Biochemist: What are the two sequences?

Structural biologist: The target is a carrier domain-containing protein from Pseudomonadota: MSDNSMAVTENKIKEIVEVALDKELDEFSMSANFYEEYEMDSLGAVALLVEMQKGFKVKVPEAEMPKILTGNDLRELIVKLIRNKNDADGK

The starting binder is a nanobody, numbered sequentially along its chain: EVQLVESGGGQVETGGSLRLSCQASGSVSSILWTAWFRQRPGKEREFVATIESSDGRTTYGSSVKGRFTISRDNAKSTVYLQMNSLKPEDTAVYYCYAQMRTSYSWGQGTQVTVSS

Predicted structure:
């Protein structure tokens, strides 16, 4: 079994968001809107895209970037991308 | 809702310069940040540069840092990409992108071709 499909945990997502924001979050909620709760900005959003690709070894299409407003959005997208990669049909 | 229109693309020789424009219309006050992405032949879209609406702070992709400059003219609701020292590998369709709190918008793209 691939570790990628089992590694999509809340702790992993928190870590990726913290690296993207370049700060530690005392309280992290999977439902919190990054722009409203964590002061996400353009630097953080671009870094998040990079960290998602590195952390889960997937290619994140640019069209998906705008849909990532919460940890739940991030998790949903990563699960989808890992599934597509496992089908060996990545674009 | 926000609409984005890019312009300024074209063909230029290696070492040359171009300036791209991205004009926004609609609910332009809702834009949190604007960006340029590009799609090189056979590649996925990749990040080029961003500019924050609130304070004008910028970021750049490593392949363009030092050669490209993103800037804005708020009176014209326009964001620019000044591209200097162009290389053949900069050949791409360049897309303008706007991020709002709960939505987003892409422009149609403008072709830049850098010849040897």
């Amino acid at each position: 079994m691939s570790d990628n499909s089992m590694a999509v945990t809340e702790n992993k997502i928190k870590e990726i968001v913290e690296v993207a924001l370049d700060k530690e979050l005392d309280e992290f909620s999977m439902s919190a809107n990054f722009y409203e709760e964590y002061e996400m900005d353009s630097l953080g959003a671009v870094a998040l895209l990079v960290e998602m690709q590195k952390g889960f070894k997937v290619k994140v299409p640019e069209a998906e970037m705008p849909k990532i407003l919460t940890g739940n959005d991030l998790r949903e997208l990563i699960v989808k991308l890992i599934r597509n990669k496992n089908d060996a049909d990545g674009k | 809702e926000v609409q984005l229109v890019e312009s300024g693309g074209g063909q230029v020789e290696t070492g040359g310069s171009l300036r791209l424009s991205c004009q926004a219309s609609g609910s332009v006050s809702s834009i949190l940040w604007t960006a340029w992405f590009r799609q090189r032949p056979g590649k996925e879209r990749e990040f080029v540069a961003t500019i924050e609406s609130s304070d004008g702070r910028t970021t750049y992709g490593s392949s363009v840092k030092g050669r490209f400059t993103i800037s804005r003219d708020n009176a014209k609701s326009t964001v620019y990409l000044q591209m200097n020292s162009l290389k053949p590998e900069d050949t791409a369709v360049y897309y303008c992108y706007a991020q709002m709190r709960t939505s987003y918008s892409w422009g149609q793209g403008t072709q830049v071709t850098v010849s040897s």

Biochemist: Where do they meet?

Structural biologist: On a mostly helical face of the target, including Tyr35, Glu36, Ser42, Leu43, Met65 and Pro66, with Asp41 in a loop. The nanobody uses all three CDR loops and some framework. The structures are computed, so every binding effect is a prediction, not a measurement.

Biochemist: What does T59I do in CDR2?

Structural biologist: Predicted affinity holds about level. Thr59 lies against the target's Leu43, and isoleucine keeps that contact while adding Ser42. Another branched, uncharged side chain seems acceptable, but the baseline, our best design so far, keeps threonine.

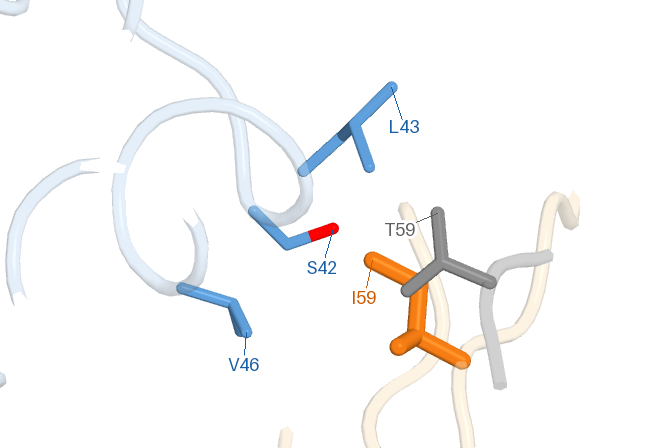
T59I beside Ser42, Leu43 and Val46, with the old side chain gray, the new one orange and target residues blue. These views use one predicted model apiece and draw its polar contacts as dashes; the description keeps to bonds found in a majority of the models.

Biochemist: And E52Q, in the same loop?

Structural biologist: The modelled interface deteriorates. Glu52 hydrogen-bonds to the side chain and backbone of the target's Ser42, despite sitting near the like-charged Asp41. Glutamine removes that repulsion, yet the mutant has no reliable placement. I infer that the carboxylate's bonds outweigh the repulsion.

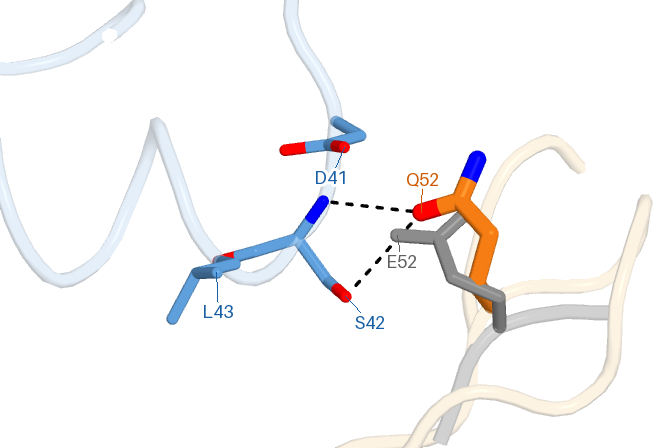
E52Q with the target's Asp41, Ser42 and Leu43.

Biochemist: How about Y104K in CDR3?

Structural biologist: There is little difference in predicted affinity. Tyr104 rests on the target's Pro66; lysine does too, and adds a hydrogen bond to its backbone. The ring appears dispensable, though the baseline retains it.

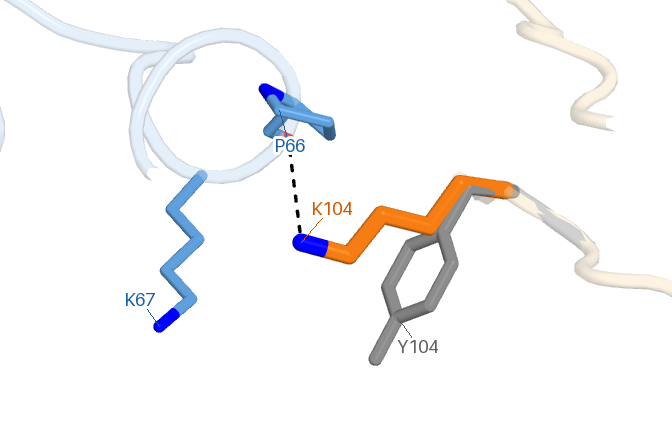
Y104K near the target's Pro66 and Lys67, with the old binder laid onto the new pose.

Biochemist: What if R101E reverses a charge in CDR3?

Structural biologist: Predicted affinity rises, and this mutant becomes the baseline. Both side chains touch the target's Glu36, but Glu101 also makes a backbone hydrogen bond to the target's Asn33. That bond may matter more than the like charges now sitting together.

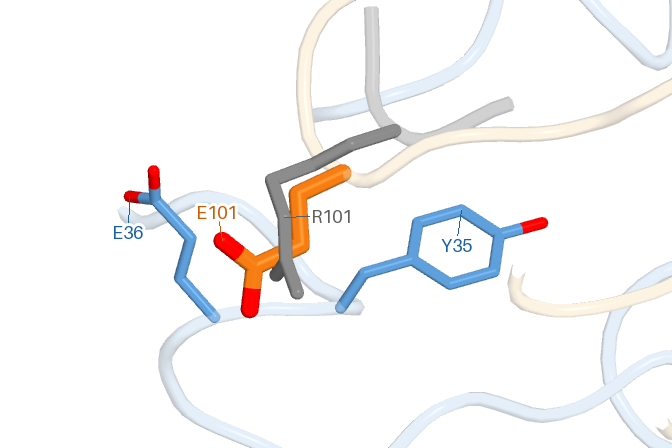
R101E beside the target's Tyr35 and Glu36.

Biochemist: How does E52Q fare on that background?

Structural biologist: Again, predicted affinity falls. Glu52's bonds to the target's Ser42 give way to an uncertain pose, so the CDR3 change does not compensate.

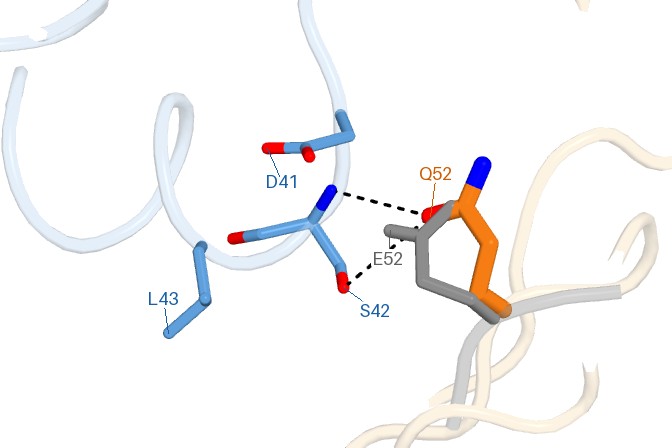
E52Q near the target's Asp41, Ser42 and Leu43.

Biochemist: What about Y97N, at the base of CDR3?

Structural biologist: The modelled interface improves, and we carry the change forward. Asparagine preserves tyrosine's contact with the target's Pro66. Meanwhile, framework Phe37 reaches the target's Ala63, and Phe47 reaches its Glu62 and Met65. Perhaps a smaller neutral residue lets the framework settle closer.

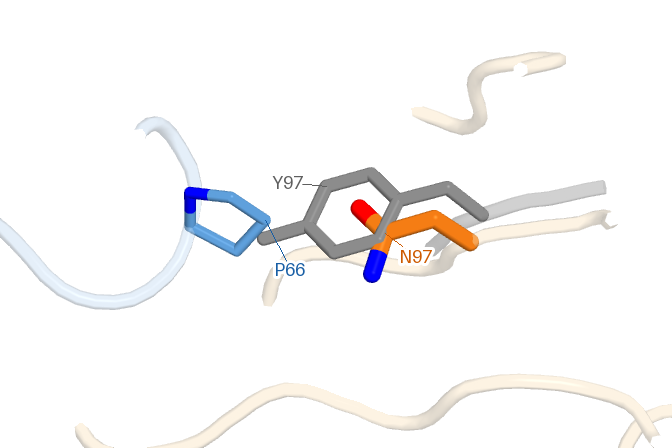
Y97N next to the target's Pro66.

Biochemist: And going on to N97D?

Structural biologist: Predicted affinity falls sharply. Asn97 sits against the target's Pro66, whereas the aspartate mutant cannot be placed with confidence. The two are nearly the same size, so the likely cost is putting a charge against a nonpolar ring.

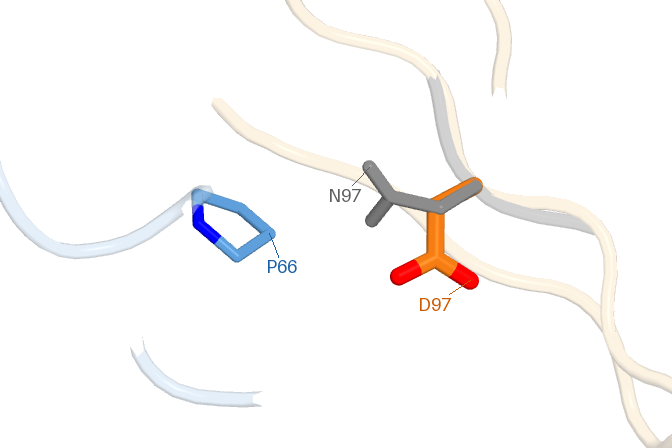
N97D near the target's Pro66, with the mutant laid onto the earlier pose.

Biochemist: What happens with L32H in CDR1?

Structural biologist: It lowers predicted affinity. Histidine, like leucine, touches the target's Tyr35, and the binder's Trp33 gains a hydrogen bond to that tyrosine. However, the binder's Thr59 trades the target's Leu43 for Val46. Leucine's nonpolar surface may suit the ring better, but the contacts are inconclusive.

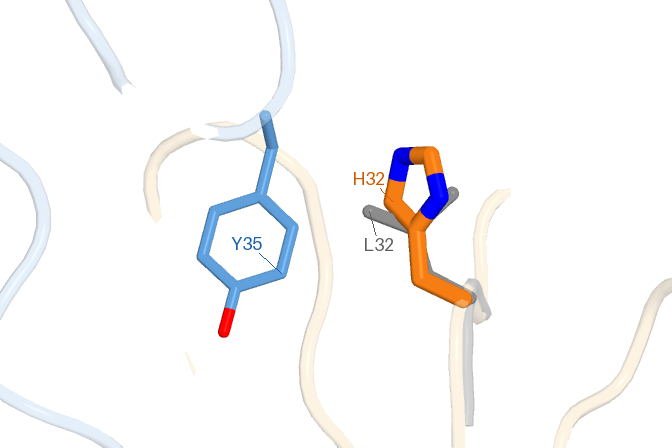
L32H beside the target's Tyr35.

Biochemist: And S103I in CDR3?

Structural biologist: The modelled interface deteriorates. Ser103 only grazes the target's Leu69, and isoleucine finds no stable partner. The added hydrophobic bulk seems to go unused, although the contacts don't explain the loss.

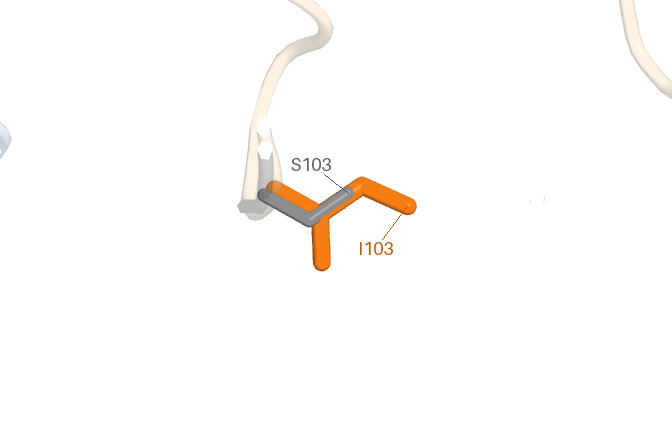
S103I, with no target residue close enough to be drawn.

Biochemist: What does E52Q do with Asn97 in place?

Structural biologist: Here the drop in predicted affinity is large. The baseline still bonds to the target's Ser42 through Glu52, and glutamine again leaves the pose unresolved.

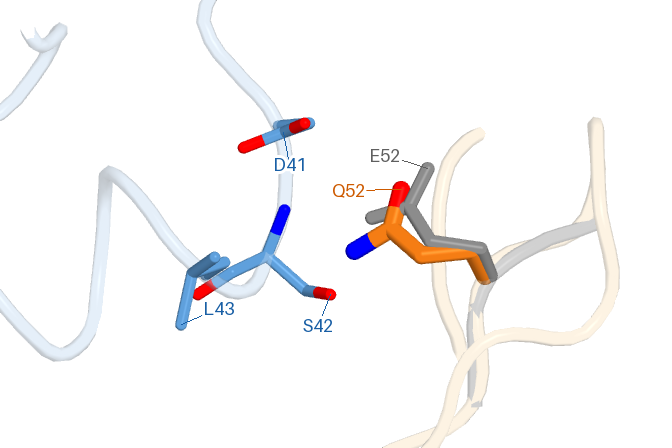
E52Q near the target's Asp41, Ser42 and Leu43, with the mutant laid onto the earlier pose.

Biochemist: How does T50A turn out in CDR2?

Structural biologist: Up goes predicted affinity, giving a new baseline. Thr50 presses against the target's Ser42, which alanine merely brushes. The binder's Thr59 now hydrogen-bonds to that serine, and its Trp33 meets the target's Asp41, though two framework contacts are lost. Trimming the side chain may make room for its neighbours to engage.

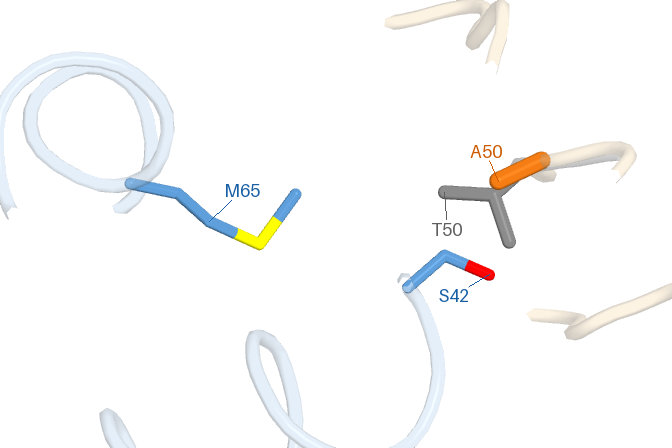
T50A with the target's Ser42 and Met65.

Biochemist: What about R57D, also in CDR2?

Structural biologist: The modelled interface deteriorates severely. Arg57 forms a salt bridge with the target's Asp41, and the mutant has no dependable pose. Aspartate presumably replaces attraction with repulsion, in a spot that already holds the binder's Glu52.

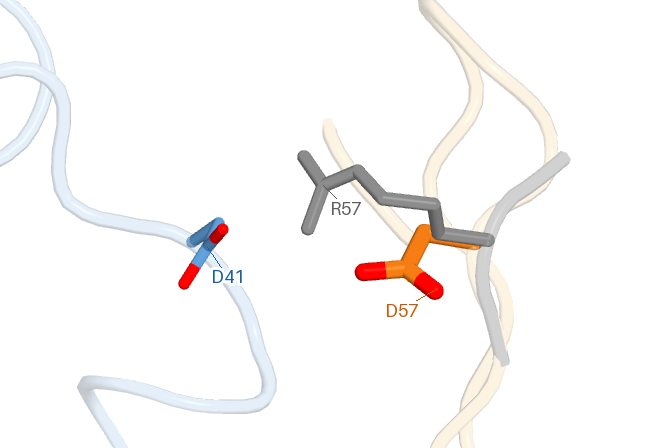
R57D near the target's Asp41, with the mutant laid onto the earlier pose.

Biochemist: And A50N?

Structural biologist: Predicted affinity falls steeply. Alanine's light touch on the target's Ser42 is replaced by an unreliable placement. Alanine leads, threonine follows and asparagine trails, which suggests that space here is tight.

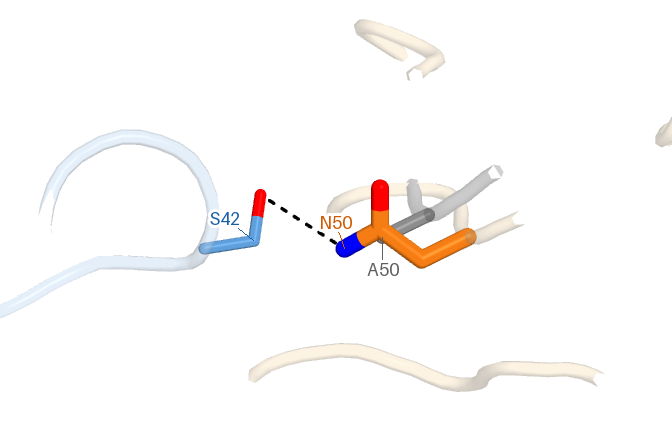
A50N beside the target's Ser42.

Biochemist: What comes of Y104D?

Structural biologist: The modelled interface is about as good as before. Aspartate keeps tyrosine's contacts with the target's Pro66 and Lys67 and adds a salt bridge to the lysine. Water may weaken that attraction. Tyrosine stays.

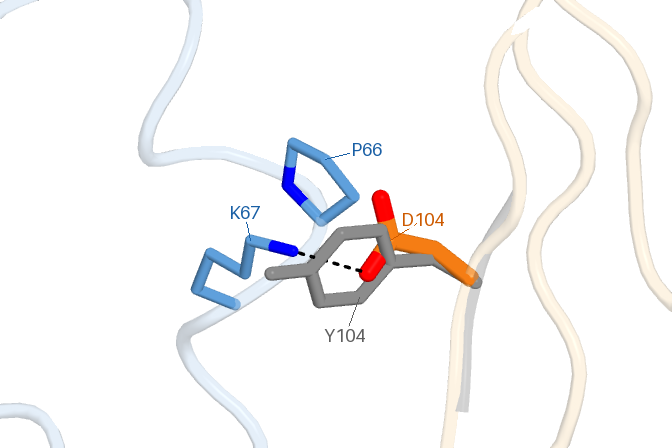
Y104D with the target's Pro66 and Lys67.

Biochemist: And a charge reversal with E52R?

Structural biologist: That brings a large fall in predicted affinity. Arginine might seem a natural partner for the target's Asp41, but no convincing pose emerges. It cannot accept the hydrogen bonds that glutamate can take from the target's Ser42. As with glutamine, losing the carboxylate looks costly.

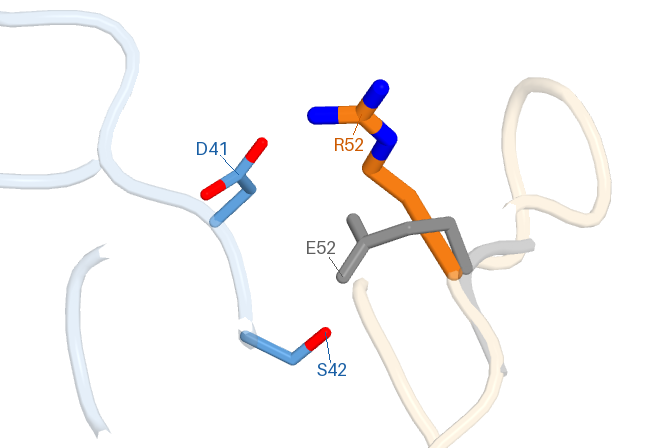
E52R near the target's Asp41 and Ser42, with the mutant laid onto the earlier pose.

Biochemist: What does E101V do?

Structural biologist: It improves the modelled interface and joins the baseline. Valine retains the backbone bond to the target's Asn33 and the contact with Glu36, without glutamate's like charge. Keeping the bond while shedding the repulsion could explain why valine outdoes both charged residues.

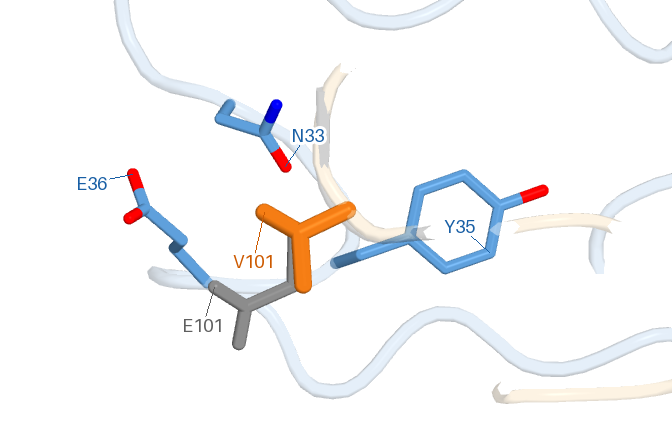
E101V with the target's Asn33, Tyr35 and Glu36.

Biochemist: How about Q99M in CDR3?

Structural biologist: Predicted affinity drops a long way. Both residues lie against the target's Tyr35 and Pro66, but only glutamine hydrogen-bonds to the Pro66 backbone. The binder's Thr59 also loses its bond to the target's Leu43 backbone, and framework Trp106 leaves Pro66. The amide probably helps hold the whole binder in position.

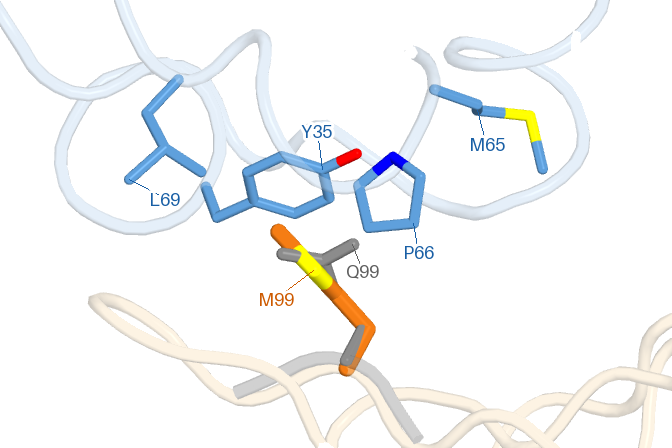
Q99M among the target's Tyr35, Met65, Pro66 and Leu69.

Biochemist: And T59R?

Structural biologist: The modelled interface deteriorates badly. Thr59 now hydrogen-bonds to the target's Ser42 and the Leu43 backbone, while the arginine mutant's position is uncertain. Since isoleucine is tolerated on the starting background, length or charge may matter more than the missing hydroxyl.

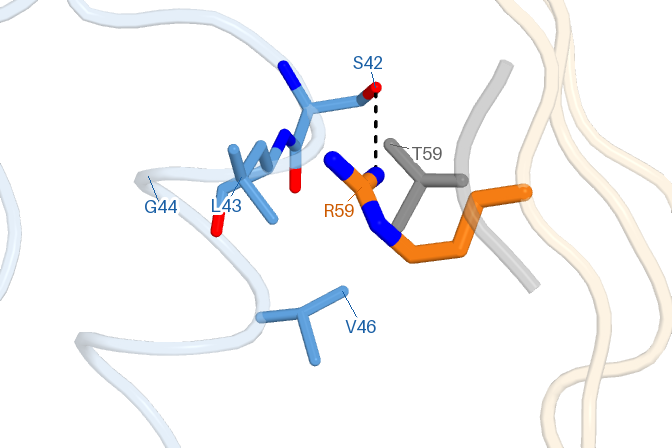
T59R near the target's Ser42, Leu43, Gly44 and Val46.

Biochemist: What about Y104F?

Structural biologist: Predicted affinity is essentially unchanged. Phenylalanine touches the target's Pro66 and Lys67 just as tyrosine does, although the binder's Trp106 slips off Pro66. The hydroxyl seems unimportant, and the baseline stands.

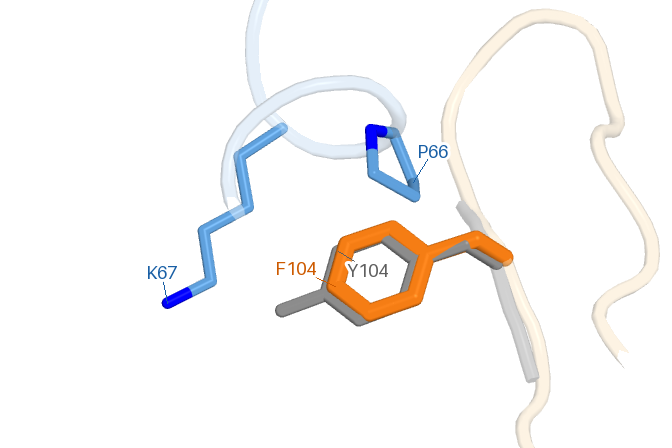
Y104F beside the target's Pro66 and Lys67.

Biochemist: Which design comes out best overall?

Structural biologist: The one carrying T50A+Y97N+R101V, with a confidently modelled interface and far higher predicted affinity than the start: EVQLVESGGGQVETGGSLRLSCQASGSVSSILWTAWFRQRPGKEREFVAAIESSDGRTTYGSSVKGRFTISRDNAKSTVYLQMNSLKPEDTAVYYCNAQMVTSYSWGQGTQVTVSS

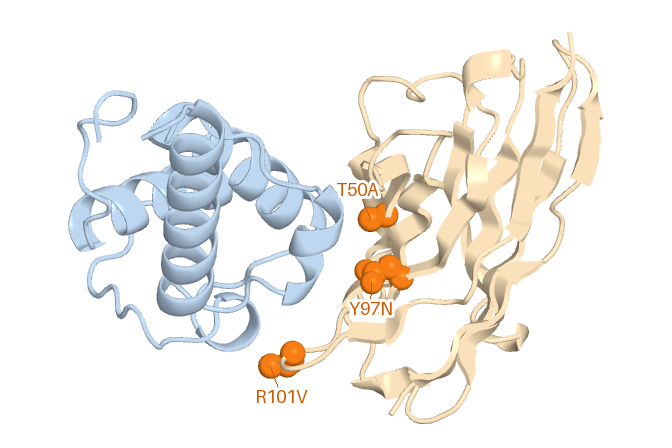
The final complex, with the target pale blue, the binder pale orange and side chains that differ from the start as orange spheres.

Biochemist: So what does this target want from a binder?

Structural biologist: Around the target's Asp41, Ser42 and Leu43, the predictions favor Glu52 for hydrogen bonds, Arg57 for a salt bridge, a compact uncharged residue at 59 and tiny Ala50 alongside. At its Pro66, they favor Gln99's amide and a small neutral residue at 97. Val101 suits the edge by the target's Asn33 and Glu36, and Leu32 suits its Tyr35. The binder's Trp33, Phe37, Phe47 and Trp106 supply aromatic packing, though no mutant tests them, while position 104 accepts rings or either charge.

The predictions argue against replacing Glu52 or Gln99, putting an acid at 57 or 97, or crowding 50 and 59. Histidine at 32 and isoleucine at 103 are also disfavored.